# Mutating a nanobody against Erwinia fumarate hydratase

The target is fumarate hydratase from Erwinia, possibly a single domain of it.

Target sequence: MNVPDKDSEYPSDICAVVGRAVAQLISTNEAINKHSVLLVLHEHSEQTNDEALKSVYLLAFRAILERFH

Starting nanobody, numbered sequentially along the chain: QVQLVESGGGVVQPGRSLRLSCAASGFTFSSSAMGWYRQAPGKQRELVASIFALGDYPNYADSVKGRFTISRDNSKNTMYLQMNSLKPEDTAVYYCAKLSIIPGGIRTYWGQGTQVTVSS

Nothing here was measured: every structure and every effect on binding is a computed prediction.

## 1. What does N59R do?

N59, in the nanobody's CDR2, rests against target K34, L38 and L65. Arginine here is predicted to weaken binding greatly, so the starting design remains the incumbent, the best so far. The mutant has no reliable pose. A long, positive side chain may fit poorly in this space beside target K34.

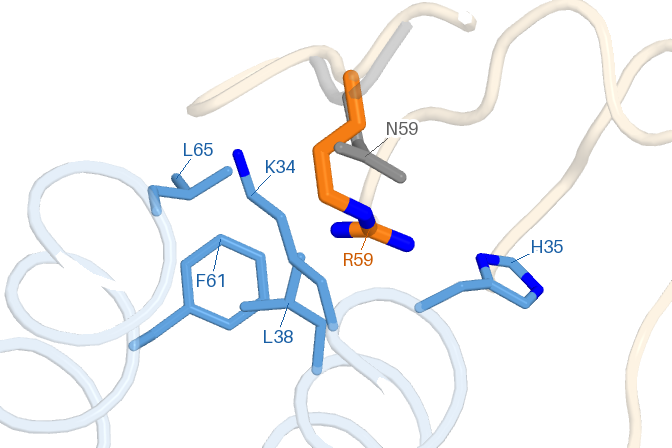
N59R overlaid on the incumbent's pose, with the old side chain gray, the new one orange, and target K34, L38 and L65 among the blue residues. Dashes in these pictures mark polar contacts in a single prediction; the text goes by what most predictions agree on, which may be fewer bonds.

## 2. How does L99I fare?

L99 in CDR3 touches target L39. Predicted binding is weaker with isoleucine, and leucine stays. The new contacts are uncertain, but isoleucine branches closer to the backbone and may not reach L39 in the same way.

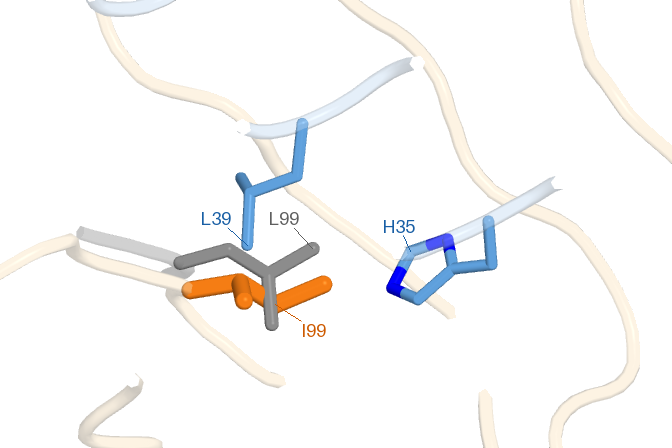
L99I beside target H35 and L39.

## 3. What follows from L54D?

L54 in CDR2 lies against target H42, S45, Y57, L58 and F61. Aspartate is predicted to be very harmful and is dropped. No dependable pose emerges. The likely cost is burying a charge against a largely hydrophobic, aromatic surface that cannot replace the water it sheds.

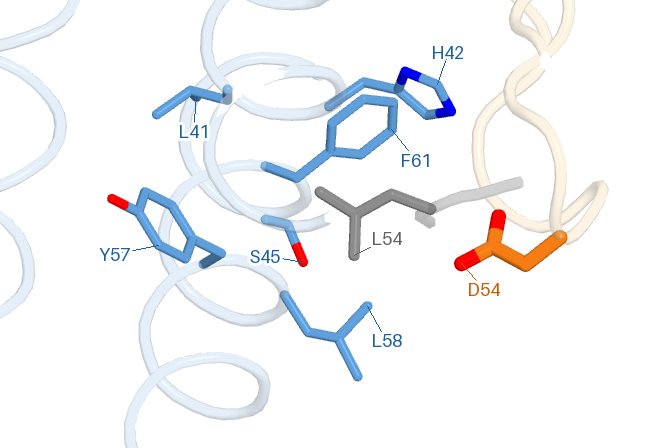
L54D overlaid on the incumbent's pose, near target H42, S45, Y57, L58 and F61.

## 4. What is the effect of I101V?

I101 in CDR3 contacts target L39 and E43. Valine is predicted to strengthen binding, and this mutant becomes the incumbent. V101 keeps those contacts and adds target V40. Being one carbon smaller, it may settle more snugly against the helix.

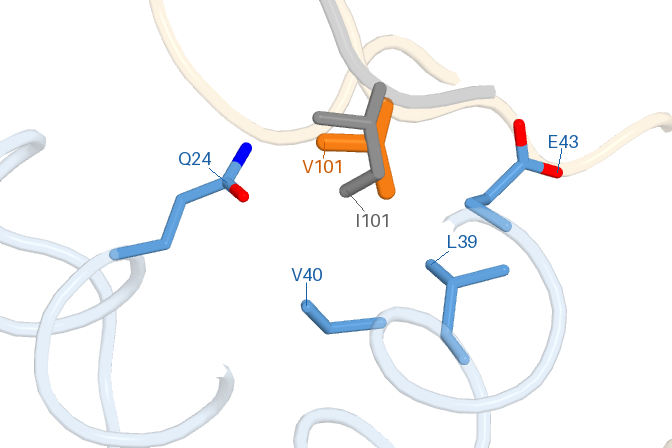
I101V with target L39, V40 and E43.

## 5. How does Y57W compare?

In the incumbent, the nanobody's Y57 in CDR2 hydrogen-bonds to target R62 and leans on R62 and L65. Predicted binding is about the same with tryptophan, so tyrosine stays. W57 spreads over target L58, F61, R62 and L65 but lacks the hydrogen bond. Broader packing may roughly repay that loss.

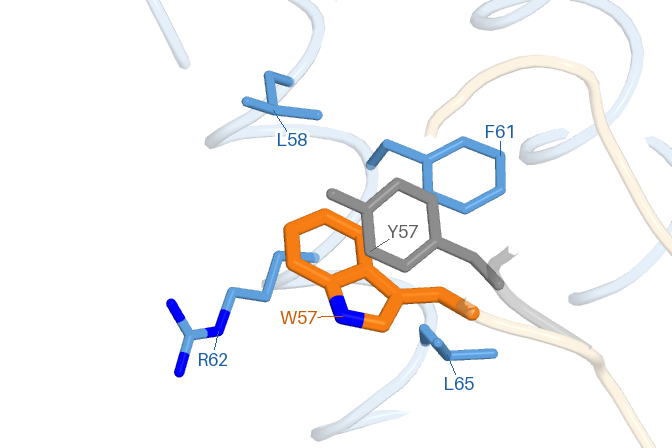
Y57W facing target L58, F61, R62 and L65.

## 6. What happens with S100K?

S100 in CDR3 only grazes target L39 and E43. Lysine is predicted to be harmless but offers no gain, and is not kept. K100 merely brushes E43. Opposite charges probably count for little unless they are held close together.

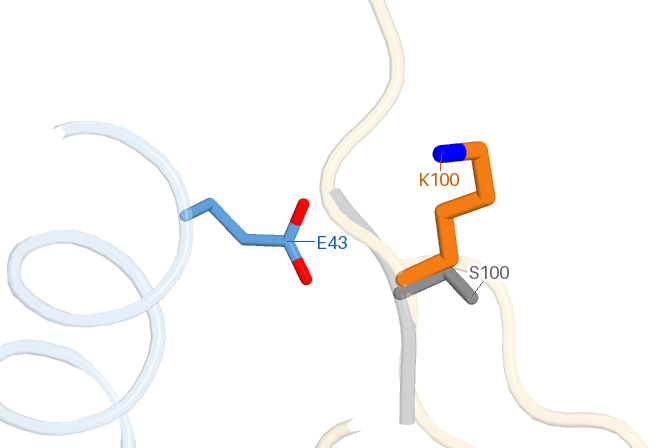
S100K near target E43.

## 7. What do I102T and T108I do together?

Neither I102 nor T108, both in CDR3, makes consistent contact with the target. The double mutant is superior by the score and becomes the incumbent. T102 now just reaches target Q24, while I108 still has no steady partner. These contacts do not explain the gain, and neither mutation can be credited alone.

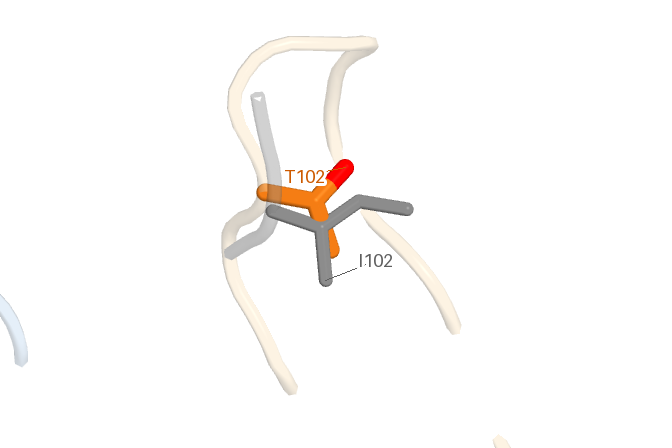
I102T, with no target residue near enough to be drawn.

## 8. How does S31G with I106P fare?

S31 in CDR1 makes a backbone hydrogen bond to target H42. I106 in CDR3 makes one to target E30 and also presses on E30 and L39. The pair is predicted to diminish binding sharply and is discarded. The mutant cannot be placed with confidence. Proline lacks a backbone NH and could disturb the bond to E30, while glycine could loosen CDR1, but their effects cannot be separated here.

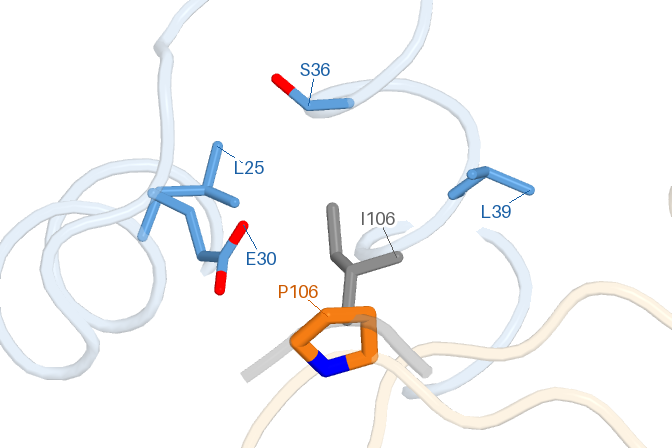
I106P among target L25, E30, S36 and L39.

## 9. What does F52Q do?

F52 in CDR2 sits amid target L38, L39, H42 and F61. With glutamine, predicted binding is far weaker, so the incumbent stands. There is no trustworthy pose to inspect. A flexible, polar amide is probably a poor substitute for a flat ring among leucines and aromatic side chains.

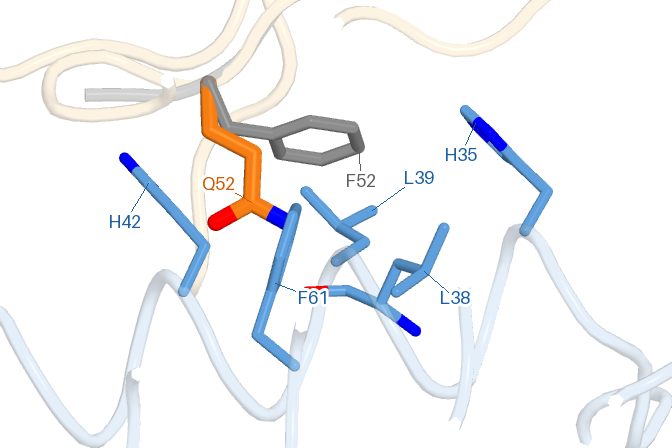
F52Q overlaid on the incumbent's pose, with target L38, L39, H42 and F61.

## 10. What follows from V101K?

The nanobody's V101 meets target L39, V40 and E43. Lysine is predicted to be very harmful, and valine stays. The model finds no convincing arrangement. Although E43 offers an opposite charge, lysine is probably too long and too polar for the spot against L39 and V40.

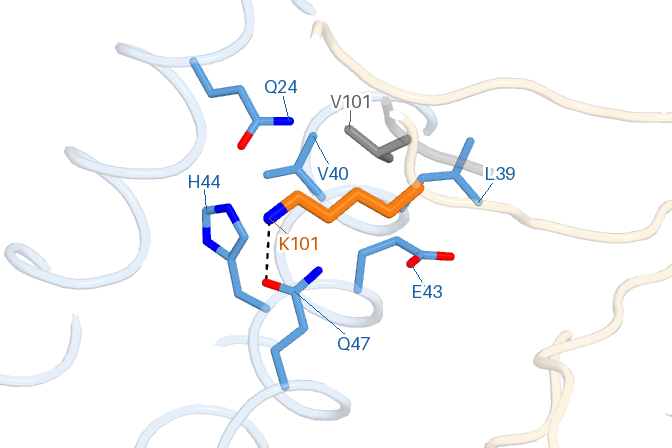
V101K near target Q24, L39, V40 and E43.

## 11. How does L54I compare?

The nanobody's L54 still contacts target H42, S45, Y57, L58 and F61. Isoleucine is predicted to boost binding and is carried forward. I54 retains only H42, S45 and F61, but nearby nanobody D56 gains a salt bridge to target R62. The changed branching may position the loop for that pairing while keeping the site hydrophobic.

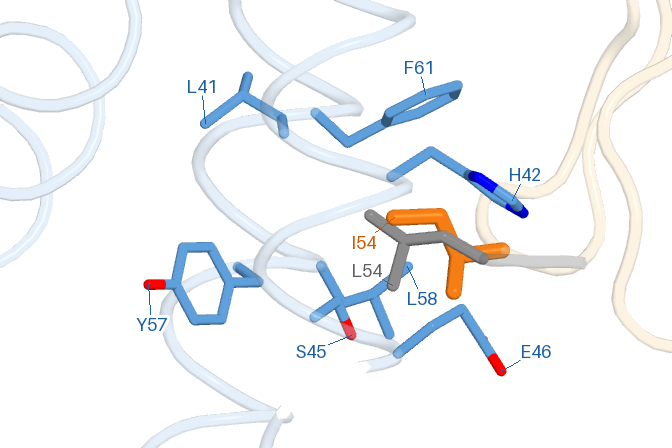
L54I beside target H42, S45, Y57, L58 and F61.

## 12. What is the effect of I106Y?

The nanobody's I106 nestles against target E30, S36 and L39, with its backbone hydrogen bond to E30. The tyrosine mutant is far inferior by the score and is set aside. Its pose is unresolved. The large ring may crowd this site and pull the backbone away from E30.

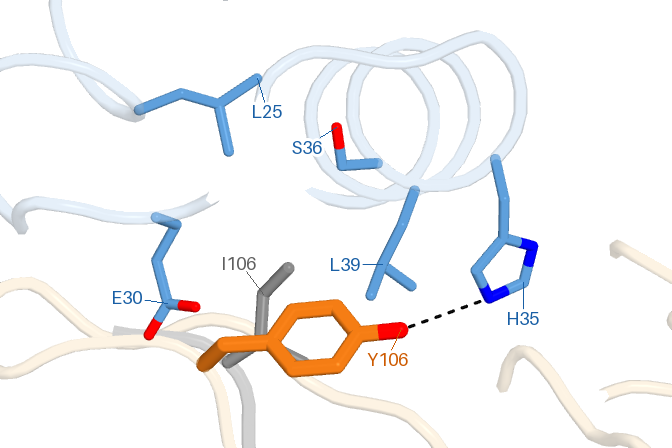
I106Y with target L25, E30, S36 and L39.

## 13. What happens with G105K?

G105 in CDR3 makes only glancing contact with target T28 and E30. Lysine is predicted to weaken binding greatly, so glycine stays. K105 skims the same residues, but nanobody N59 loses target L65 and nanobody I106 loses target S36. Glycine may permit a loop shape that lysine resists, with consequences across the interface.

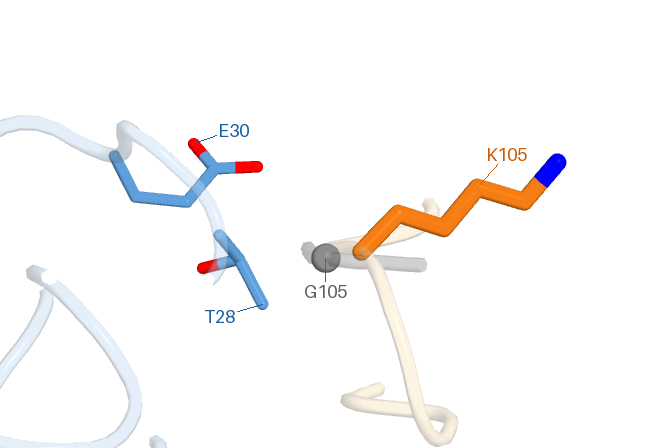
G105K next to target T28 and E30.

## 14. How does F52Q fare alongside I54?

The incumbent now carries I54, and its F52 still touches target L38, L39, H42 and F61. Glutamine is again predicted to diminish binding severely and is rejected. Once more no reliable pose appears, suggesting that the nearby change does not relieve the need for the ring.

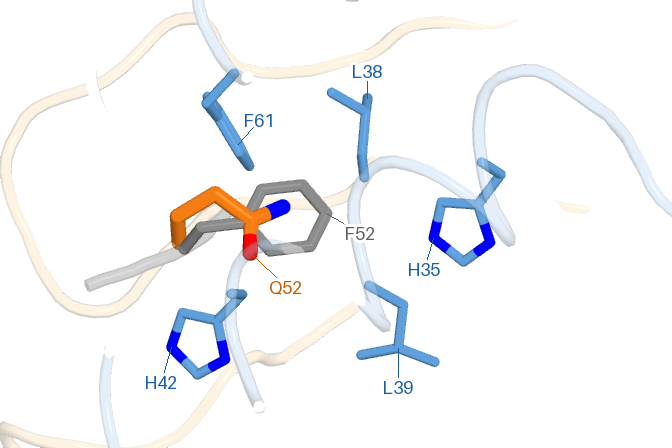
F52Q superimposed on the incumbent's pose, amid target H35, L38, L39, H42 and F61.

## 15. What does N59W do?

In the incumbent, N59 touches target L38 and L65. Predicted binding is much weaker with tryptophan, and asparagine stays. W59 lies against target K34 and H35 instead. Nanobody S50 and A53 gain packing against target H35 and H42 respectively, while nanobody I106 loses target S36. The bulky ring seems unable to use asparagine's place, and the added contacts apparently do not compensate.

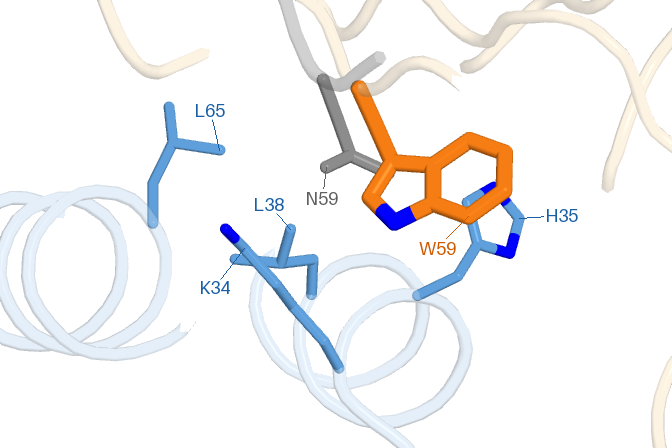
N59W with target K34, H35, L38 and L65.

## 16. What follows from F52G?

The nanobody's F52 ring covers target L38, L39, H42 and F61. Glycine is predicted to be highly harmful and is not adopted. The binding geometry is uncertain. Like glutamine, glycine removes a large hydrophobic surface, which is the simplest explanation for both outcomes.

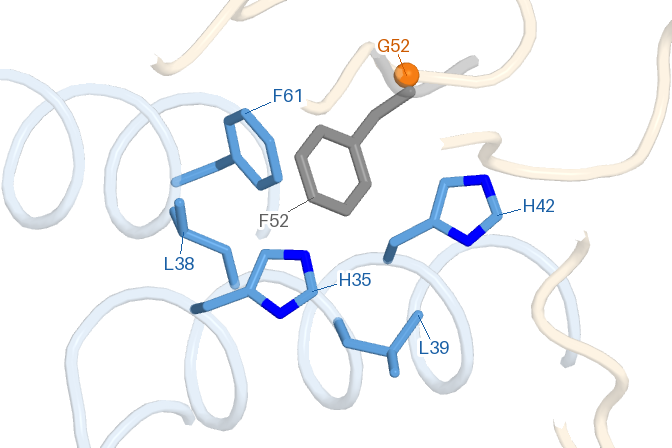
F52G overlaid on the incumbent's pose, facing target L38, L39, H42 and F61.

## 17. What do P58A and N59D do together?

In CDR2, P58 lightly touches target L65, and N59 rests on L38 and L65. Predicted binding is essentially unchanged, so neither mutation is kept. A58 still grazes L65, while D59 contacts target K34 and L65 and forms a salt bridge with K34.

Elsewhere, nanobody I54 trades target S45 for target Y57 and L58, and the nanobody's own Y57 also reaches L58. Nanobody D56 loses its salt bridge to target R62. One bridge may offset the other, though the mutations' separate effects are unknown.

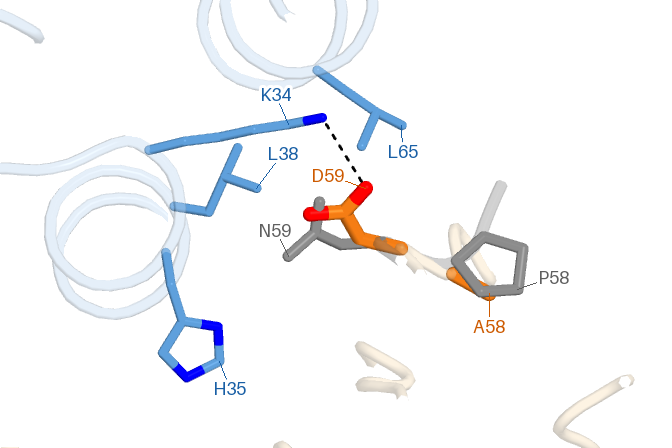
N59D and P58A near target K34, H35, L38 and L65.

## 18. How does S31H compare?

The nanobody's S31 holds target H42 through a backbone hydrogen bond. Histidine is predicted to be harmless, with no advantage, and serine stays. H31 makes the same bond, which probably explains why the side chain change matters so little.

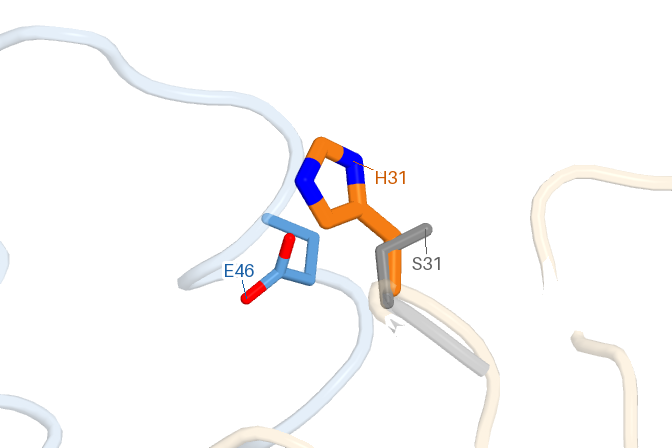
S31H beside target E46.

## Which design comes out ahead?

The best design is mutant 11, which carries L54I, I101V, I102T and T108I. Its predicted binding is far stronger than that of the starting nanobody, and its interface is modelled with moderate confidence.

Final sequence: QVQLVESGGGVVQPGRSLRLSCAASGFTFSSSAMGWYRQAPGKQRELVASIFAIGDYPNYADSVKGRFTISRDNSKNTMYLQMNSLKPEDTAVYYCAKLSVTPGGIRIYWGQGTQVTVSS

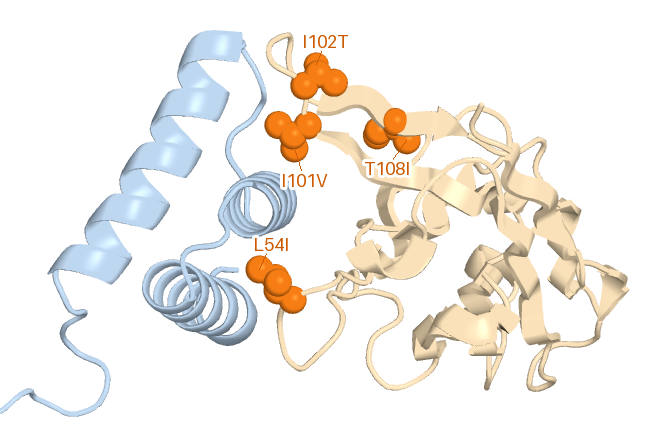
The final complex, with the target pale blue, the nanobody pale orange, and side chains that differ from the start as orange spheres.

## What does this target want from a binder?

The predictions favor well-fitted hydrophobic side chains against the helical surface around target L38, L39, H42 and F61. In CDR2, that means keeping the ring of F52 and a branched hydrophobic residue at 54, preferably isoleucine. In CDR3, they favor leucine over isoleucine at 99, valine over isoleucine at 101, and isoleucine at 106, all gathered around target L39. Similar side chains are not interchangeable at these sites. T102 and I108 are favored as a pair, for reasons the contacts do not reveal.

Polar contacts surround this core in the model. Nanobody S31 and A53 make backbone hydrogen bonds to target H42, as nanobody I106 does to target E30. Nanobody S50 hydrogen-bonds to target H35, and D56 pairs with target R62. Nanobody position 59 appears to suit a small polar residue, either asparagine or, alongside P58A, aspartate. Positions 31, 57 and 100 tolerate histidine, tryptophan and lysine respectively, without predicted gain.

The predictions disfavor a charge at nanobody positions 54 or 101, bulky replacements at 59 or 106, loss of the ring at 52, and S31G combined with I106P. They also favor keeping G105, even though it scarcely meets the target.